User: The target is the CipC-like antibiotic response protein from saccharomyceta.

Target sequence: MFGWDDAQSSYDNVQQQSDNTGSLTHEVVGGAAAFGAMKYFEDRQRKEGKPVSHAFAKEMIAGFAGAEVDKLAETKGEDAWDSFEAKRVAKQNAEQLYDQQYGGQDQYDPNAQGQHDSLNNY

Starting minibinder: SSESETMLDAVFGMTDEEVRELAEAMKNEPDQAEILKEGIRENWDKMSDEQRRKADLLLRVFNQ

Structure prediction before any mutation:
């Protein structure tokens, strides 16, 4: 089952990898993109400090996840993985991370619950 | 602003169906809707034809 430890590991793998010959799969890229999407979303929303609906939050993180895959393809080489599958996995993984952290809430509320601890180091 | 530019980056990463779903969700998020509308207005001249198409789709669905 994909979780926050998997996401952080995928992100660290992609961000710290310096060569172009690494075996980046669409699963690793999808995990890294999901983690990055959550980071961008949390930074934006916690700066504002206001609740938003789960529907709005999930659409935003899906968009961030897709954009993150595109940015990785530009940086690491567009032939390294299947970008269609990487986007699908990234969006699915981001939704799972969101639900694991906020699924017990009626809405996303930055004043009711903190972000996942793994994001605090980035 | 960086908040509106970040929101636009998310929109440009979406499929058309995701844009429609975001537009529906924004109907219940007036503060977020205003941030996005301002971002579209401020960055319109810098957008590609495809980016403008997505922004127009979002605004059309939002106003329905």
């Amino acid at each position: 089952m994909f979780g926050w430890d998997d996401a952080q590991s995928s992100y660290d793998n992609v961000q710290q990898q310096s060569d172009n010959t690494g075996s980046l799969t669409h699963e690793v890229v999808g995990g890294a993109a999901a983690f990055g999407a959550m980071k961008y979303f949390e930074d934006r929303q916690r700066k504002e400090g206001k609740p938003v609906s789960h529907a709005f939050a999930k659409e935003m993180i899906a968009g961030f996840a897709g954009a993150e895959v595109d940015k990785l393809a530009e940086t690491k080489g567009e032939d390294a993985w299947d970008s269609f599958e990487a986007k699908r996995v990234a969006k699915q993984n981001a939704e799972q991370l969101y639900d694991q952290q906020y699924g017990g809430q009626d809405q996303y509320d930055p004043n009711a619950q903190g972000q996942h601890d793994s994001l605090n180091n980035y | 602003s960086s908040e509106s530019e970040t929101m636009l980056d998310a929109v440009f990463g979406m499929t058309d169906e995701e844009v429609r779903e975001l537009a529906e969700a924004m109907k219940n998020e007036p503060d977020q809707a205003e941030i996005l509308k301002e971002g579209i207005r401020e960055n319109w001249d810098k957008m590609s034809d495809e980016q403008r198409r997505k922004a127009d789709l979002l605004l059309r669905v939002f106003n329905q």

Model: Every structure and effect here is computed rather than measured, based on how a model judges the interface.

User: Does E18Q hurt the binder's binding?

Model: No, it is predicted to help, and this mutant becomes the incumbent. In helix 2, E18 forms a salt bridge with target K91, whereas neutral glutamine only grazes target E59, A62, G63 and K91. Binder T6 gains a contact with target Y40, but the contacts do not clearly explain the improvement.

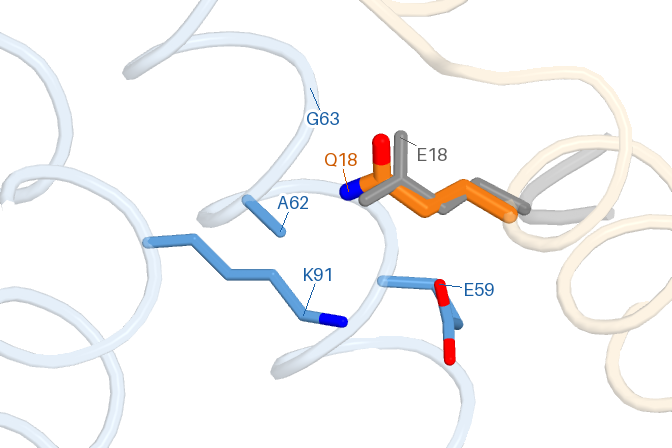
E18Q, with the old side chain gray, the new one orange, and target E59, A62, G63 and K91 blue. Dashes in these pictures mark polar contacts in a single prediction; the text counts only contacts that most of the models share.

User: Would E21G be considered an affinity-maturing substitution?

Model: No, it erodes predicted affinity. E21 in helix 2 lies against target E59 despite their like charges. Glycine only brushes target G63, and the binder sits differently. Lost packing or helix stability may outweigh any relief from repulsion.

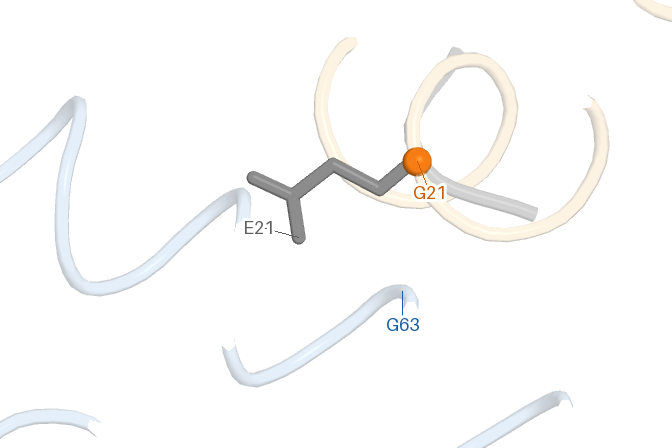
E21G near target G63, with the old binder laid onto the new pose.

User: Would E29L be a step backward?

Model: Yes, modelled binding worsens. Loop residue E29 rests on target V52 and F56 and hydrogen-bonds to the side chain and backbone of target S53. Leucine cannot make those bonds, which probably anchor the loop, and meets target E59 in a changed pose.

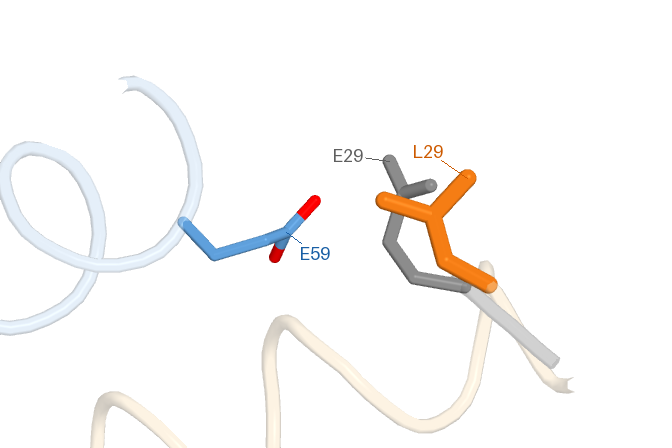
E29L near target E59, with the old binder overlaid on the new pose.

User: Does Q32H hurt binding?

Model: No, predicted binding is essentially unchanged, so the incumbent stays. In helix 3, Q32 hydrogen-bonds to target R44 and E48 and touches V52 and F56. With histidine the binder repositions, and the ring contacts target A55, F56 and E59. A hydrogen bond to that glutamate may offset the lost ones.

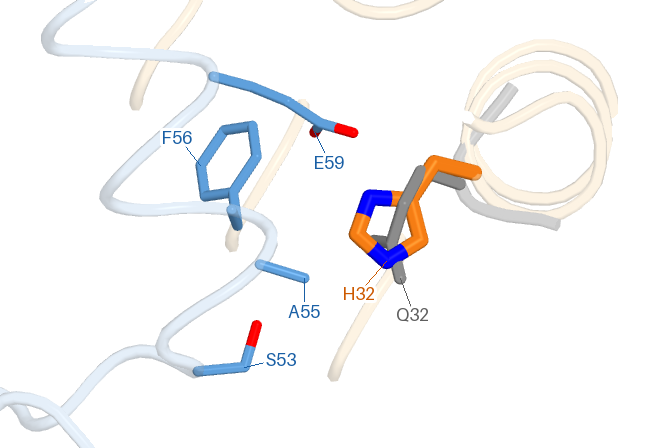
Q32H with target S53, A55, F56 and E59, the old binder superposed on the new pose.

User: Would A25F mature affinity?

Model: No, computed affinity falls sharply. The small A25 of helix 2 nestles against target A55 and F56, while phenylalanine meets target E59 in a different binding arrangement. The rigid ring probably does not fit the original spot.

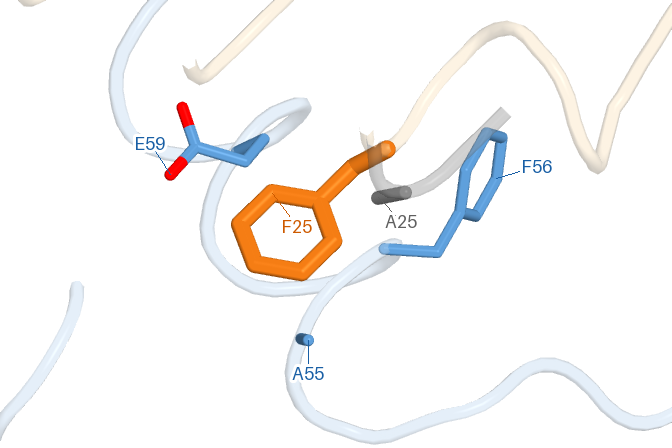
A25F with target A55, F56 and E59.

User: Would Q18L with L22A set the binder back?

Model: Yes, predicted binding worsens greatly. In helix 2, Q18 only skims the target, but L22 lies across target F56, E59 and M60. The mutant cannot be placed reliably. Losing that hydrophobic contact is a plausible cause, though neither substitution is tested alone.

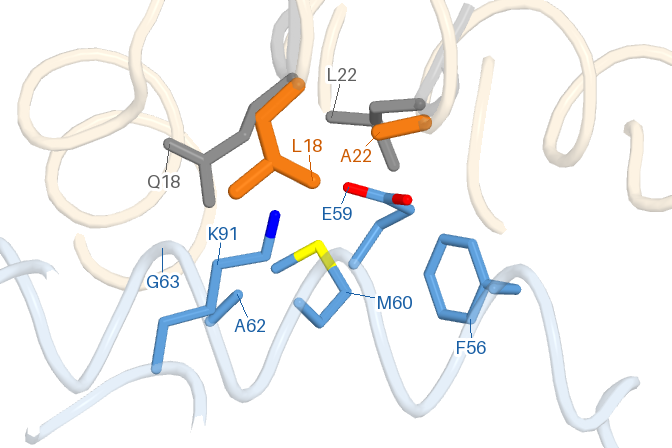
Q18L and L22A laid onto the earlier pose, with target F56, E59, M60 and K91.

User: Does Q32M hurt binding?

Model: Yes, it is predicted to hurt. Methionine keeps glutamine's contacts with target V52 and F56 but loses the hydrogen bonds to target R44 and E48, perhaps costly because nothing polar replaces them. Binder M7 also leaves target R44, while binder E3 comes against target E48.

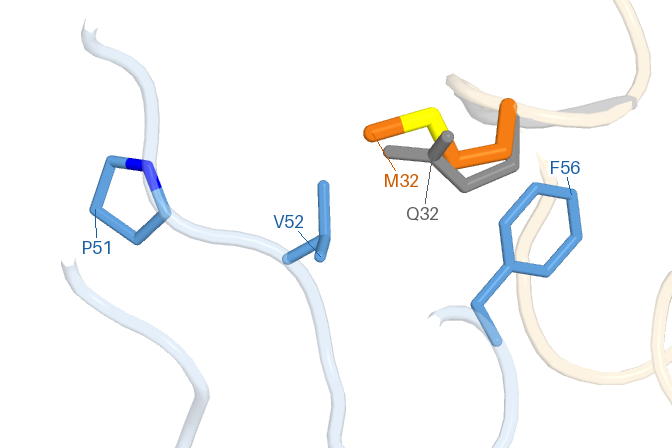
Q32M with target P51, V52 and F56, the old binder laid onto the new pose.

User: Would G13L count as affinity maturation?

Model: No, it severely erodes expected affinity. G13 in helix 1 lightly touches target G63, G66 and A67, and leucine presses against the last two. These small residues let a helix approach closely, so added bulk probably crowds the fit.

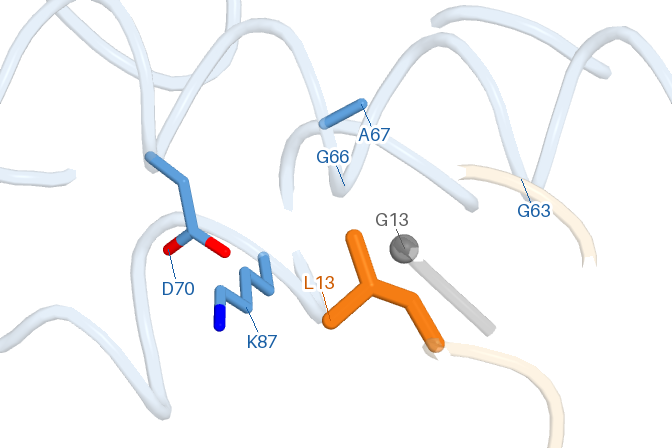
G13L with target G63, G66, A67, D70 and K87.

User: Would M7G with L22S be a step backward?

Model: Yes, a large one in the predictions. M7 in helix 1 contacts target R44, F56 and M60, and binder L22 shares the last two. With glycine and serine, no dependable pose emerges. The pair probably strips the cover from this hydrophobic patch, though their separate effects are unknown.

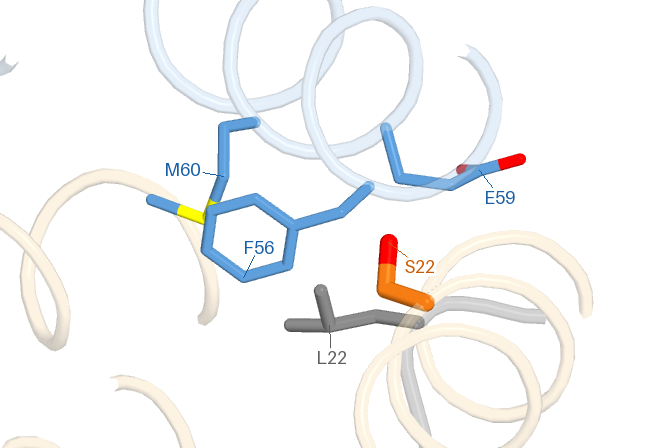
L22S laid onto the earlier pose, with target F56, E59 and M60.

User: Does Q32W hurt binding?

Model: Yes, modelled binding suffers badly. Tryptophan contacts target R44, Q45, V52 and F56 and hydrogen-bonds to Q45, but glutamine's bonds to target R44 and E48 disappear. The large ring seems ill suited to this partly polar site despite its extra packing.

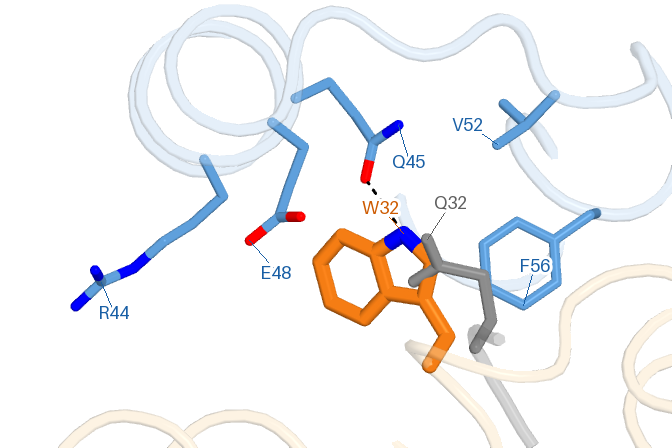
Q32W with target R44, Q45, E48, V52 and F56.

User: Would T15S with Q32H mature affinity?

Model: No, predicted affinity stays flat, and the incumbent still carries only E18Q. Neither threonine nor serine at loop position 15 steadily touches the target. Histidine again shifts to target A55, F56 and E59 in an altered pose, so T15S appears to add little.

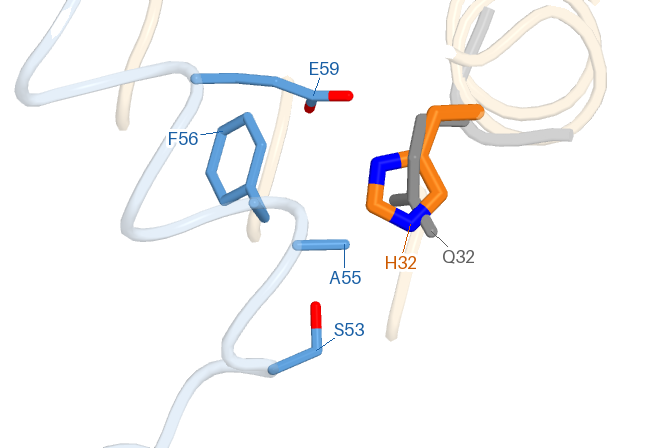
Q32H with target S53, A55, F56 and E59, the old binder overlaid on the new pose.

User: Would T6Y with A25L be a step backward?

Model: No, it is a predicted step forward, and both substitutions join the incumbent. In helix 1, T6 touches target Y40 and F64. Tyrosine keeps F64, reaches target R44 and Q45, and hydrogen-bonds to Q45. L25 retains alanine's partners, target A55 and F56, perhaps adapting where phenylalanine cannot.

Among other shifts, binder E3 gains a salt bridge with target K50, while binder M7, A10 and E21 lose packing against target R44, G63 and E59, respectively. Neither substitution can be credited alone.

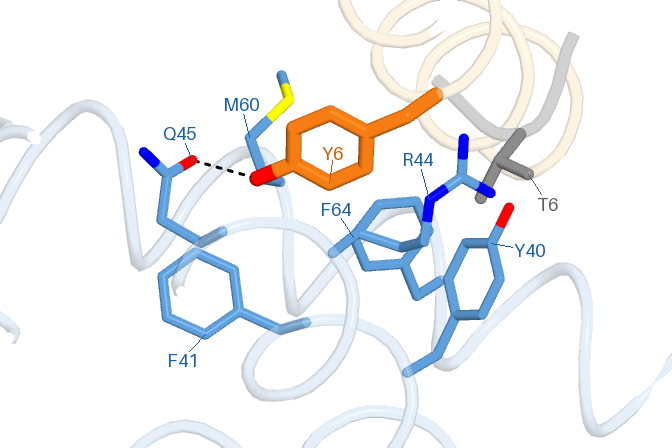
T6Y with target Y40, F41, R44, Q45, M60 and F64.

User: Does F62Y hurt binding?

Model: No, it helps in the predictions and is carried forward. The substitution adds a hydroxyl in helix 4, but neither ring steadily touches the target, so contacts leave the gain unexplained.

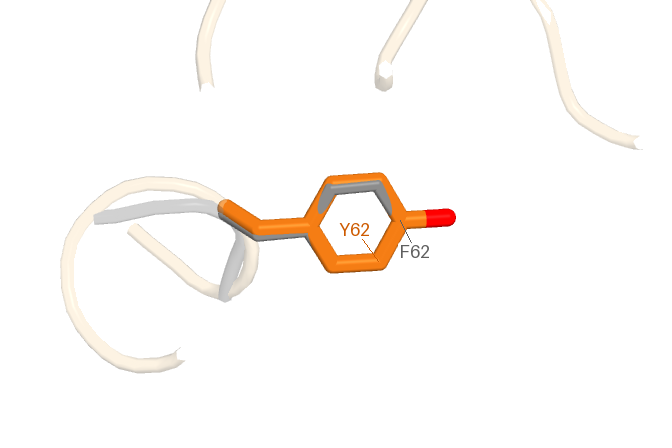
F62Y, with no target residue close enough to be drawn.

User: Would M14F be an affinity-maturing substitution?

Model: No, computed affinity drops steeply. Loop residue M14 lies on target E59 and G63, and phenylalanine keeps only G63. Binder Y6 trades packing with target Q45 for M60, and binder L22 trades target M60 for F56. A flexible chain may follow this surface better than a ring.

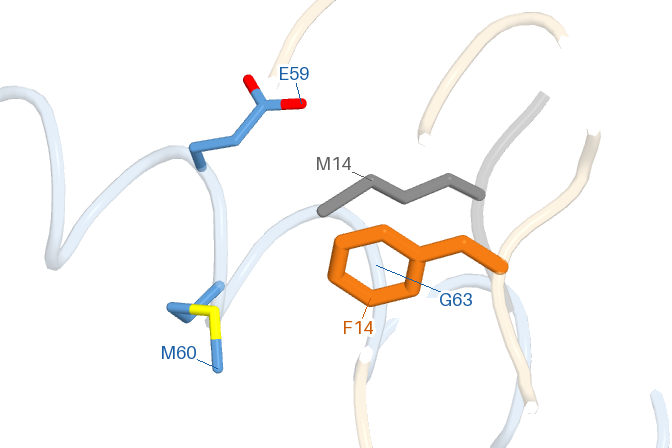
M14F with target E59, M60 and G63.

User: Would Q32Y be a step backward?

Model: Yes, predicted binding worsens. In this incumbent, Q32 contacts only target F56, and tyrosine adds target K50 and V52. Binder L25 slips from target F56 to E59 as binder L22 gains F56. With no hydrogen bond lost at position 32, the ring's bulk may be unsettling nearby packing.

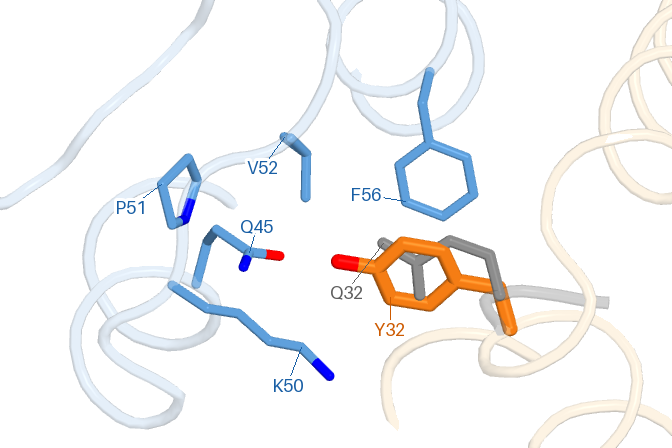
Q32Y with target Q45, K50, P51, V52 and F56.

User: Does E3N with E21R hurt binding?

Model: Yes, the pair is expected to hurt. In helix 1, N3 replaces repulsion from target E48 with a hydrogen bond but gives up the salt bridge to target K50. R21 turns repulsion from target E59 into a salt bridge. Binder Y6 and L22 gain packing, while binder S2 loses its backbone hydrogen bond to target R44. The losses may outweigh the gains, but the two substitutions' effects cannot be separated.

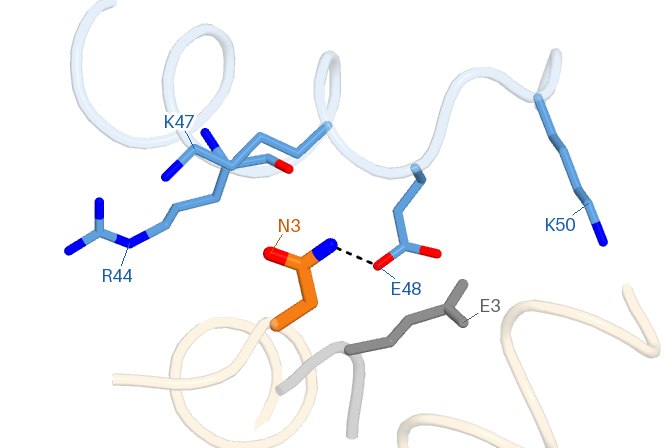
E3N with target R44, K47, E48 and K50.

User: Which design ranks highest, and what does this target want?

Model: The mutant carrying T6Y, E18Q, A25L and F62Y is predicted to bind far better than the start, with a confidently modelled interface.

Its sequence: SSESEYMLDAVFGMTDEQVRELAELMKNEPDQAEILKEGIRENWDKMSDEQRRKADLLLRVYNQ

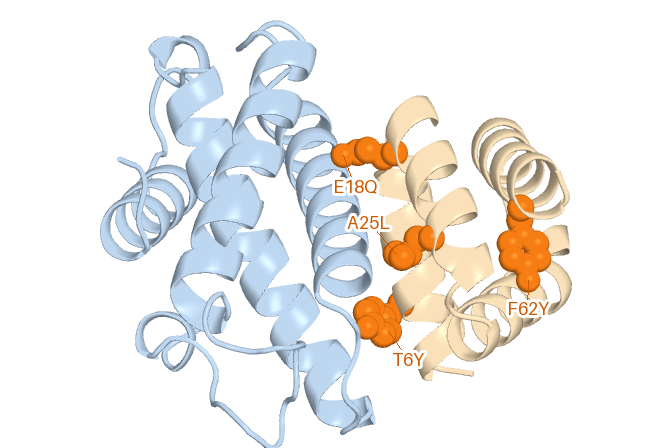
The whole final complex, target pale blue and binder pale orange, with side chains that differ from the start as orange spheres.

The predictions favor covering target A55, F56, M60 and F64 with nonaromatic hydrophobic side chains, here binder M7, A10, L22 and L25. Near target G63, they favor tiny G13 and flexible M14 on the binder. Around that core, binder Y6, favored together with L25, offers a ring and a hydrogen bond to target Q45. Acidic binder residues E3, D9 and E29 engage target K50, Y40 and S53, respectively. Binder position 32 suits glutamine or histidine, while Q18 and Y62 are preferred for unclear reasons.

On the binder, the predictions disfavor leucine at 13 or 29, phenylalanine at 14 or 25, glycine at 21, and methionine, tryptophan or tyrosine at 32. They also disfavor the pairs that shrink L22, and E3N with E21R. Extra contacts or better-matched charges alone do not ensure stronger predicted binding.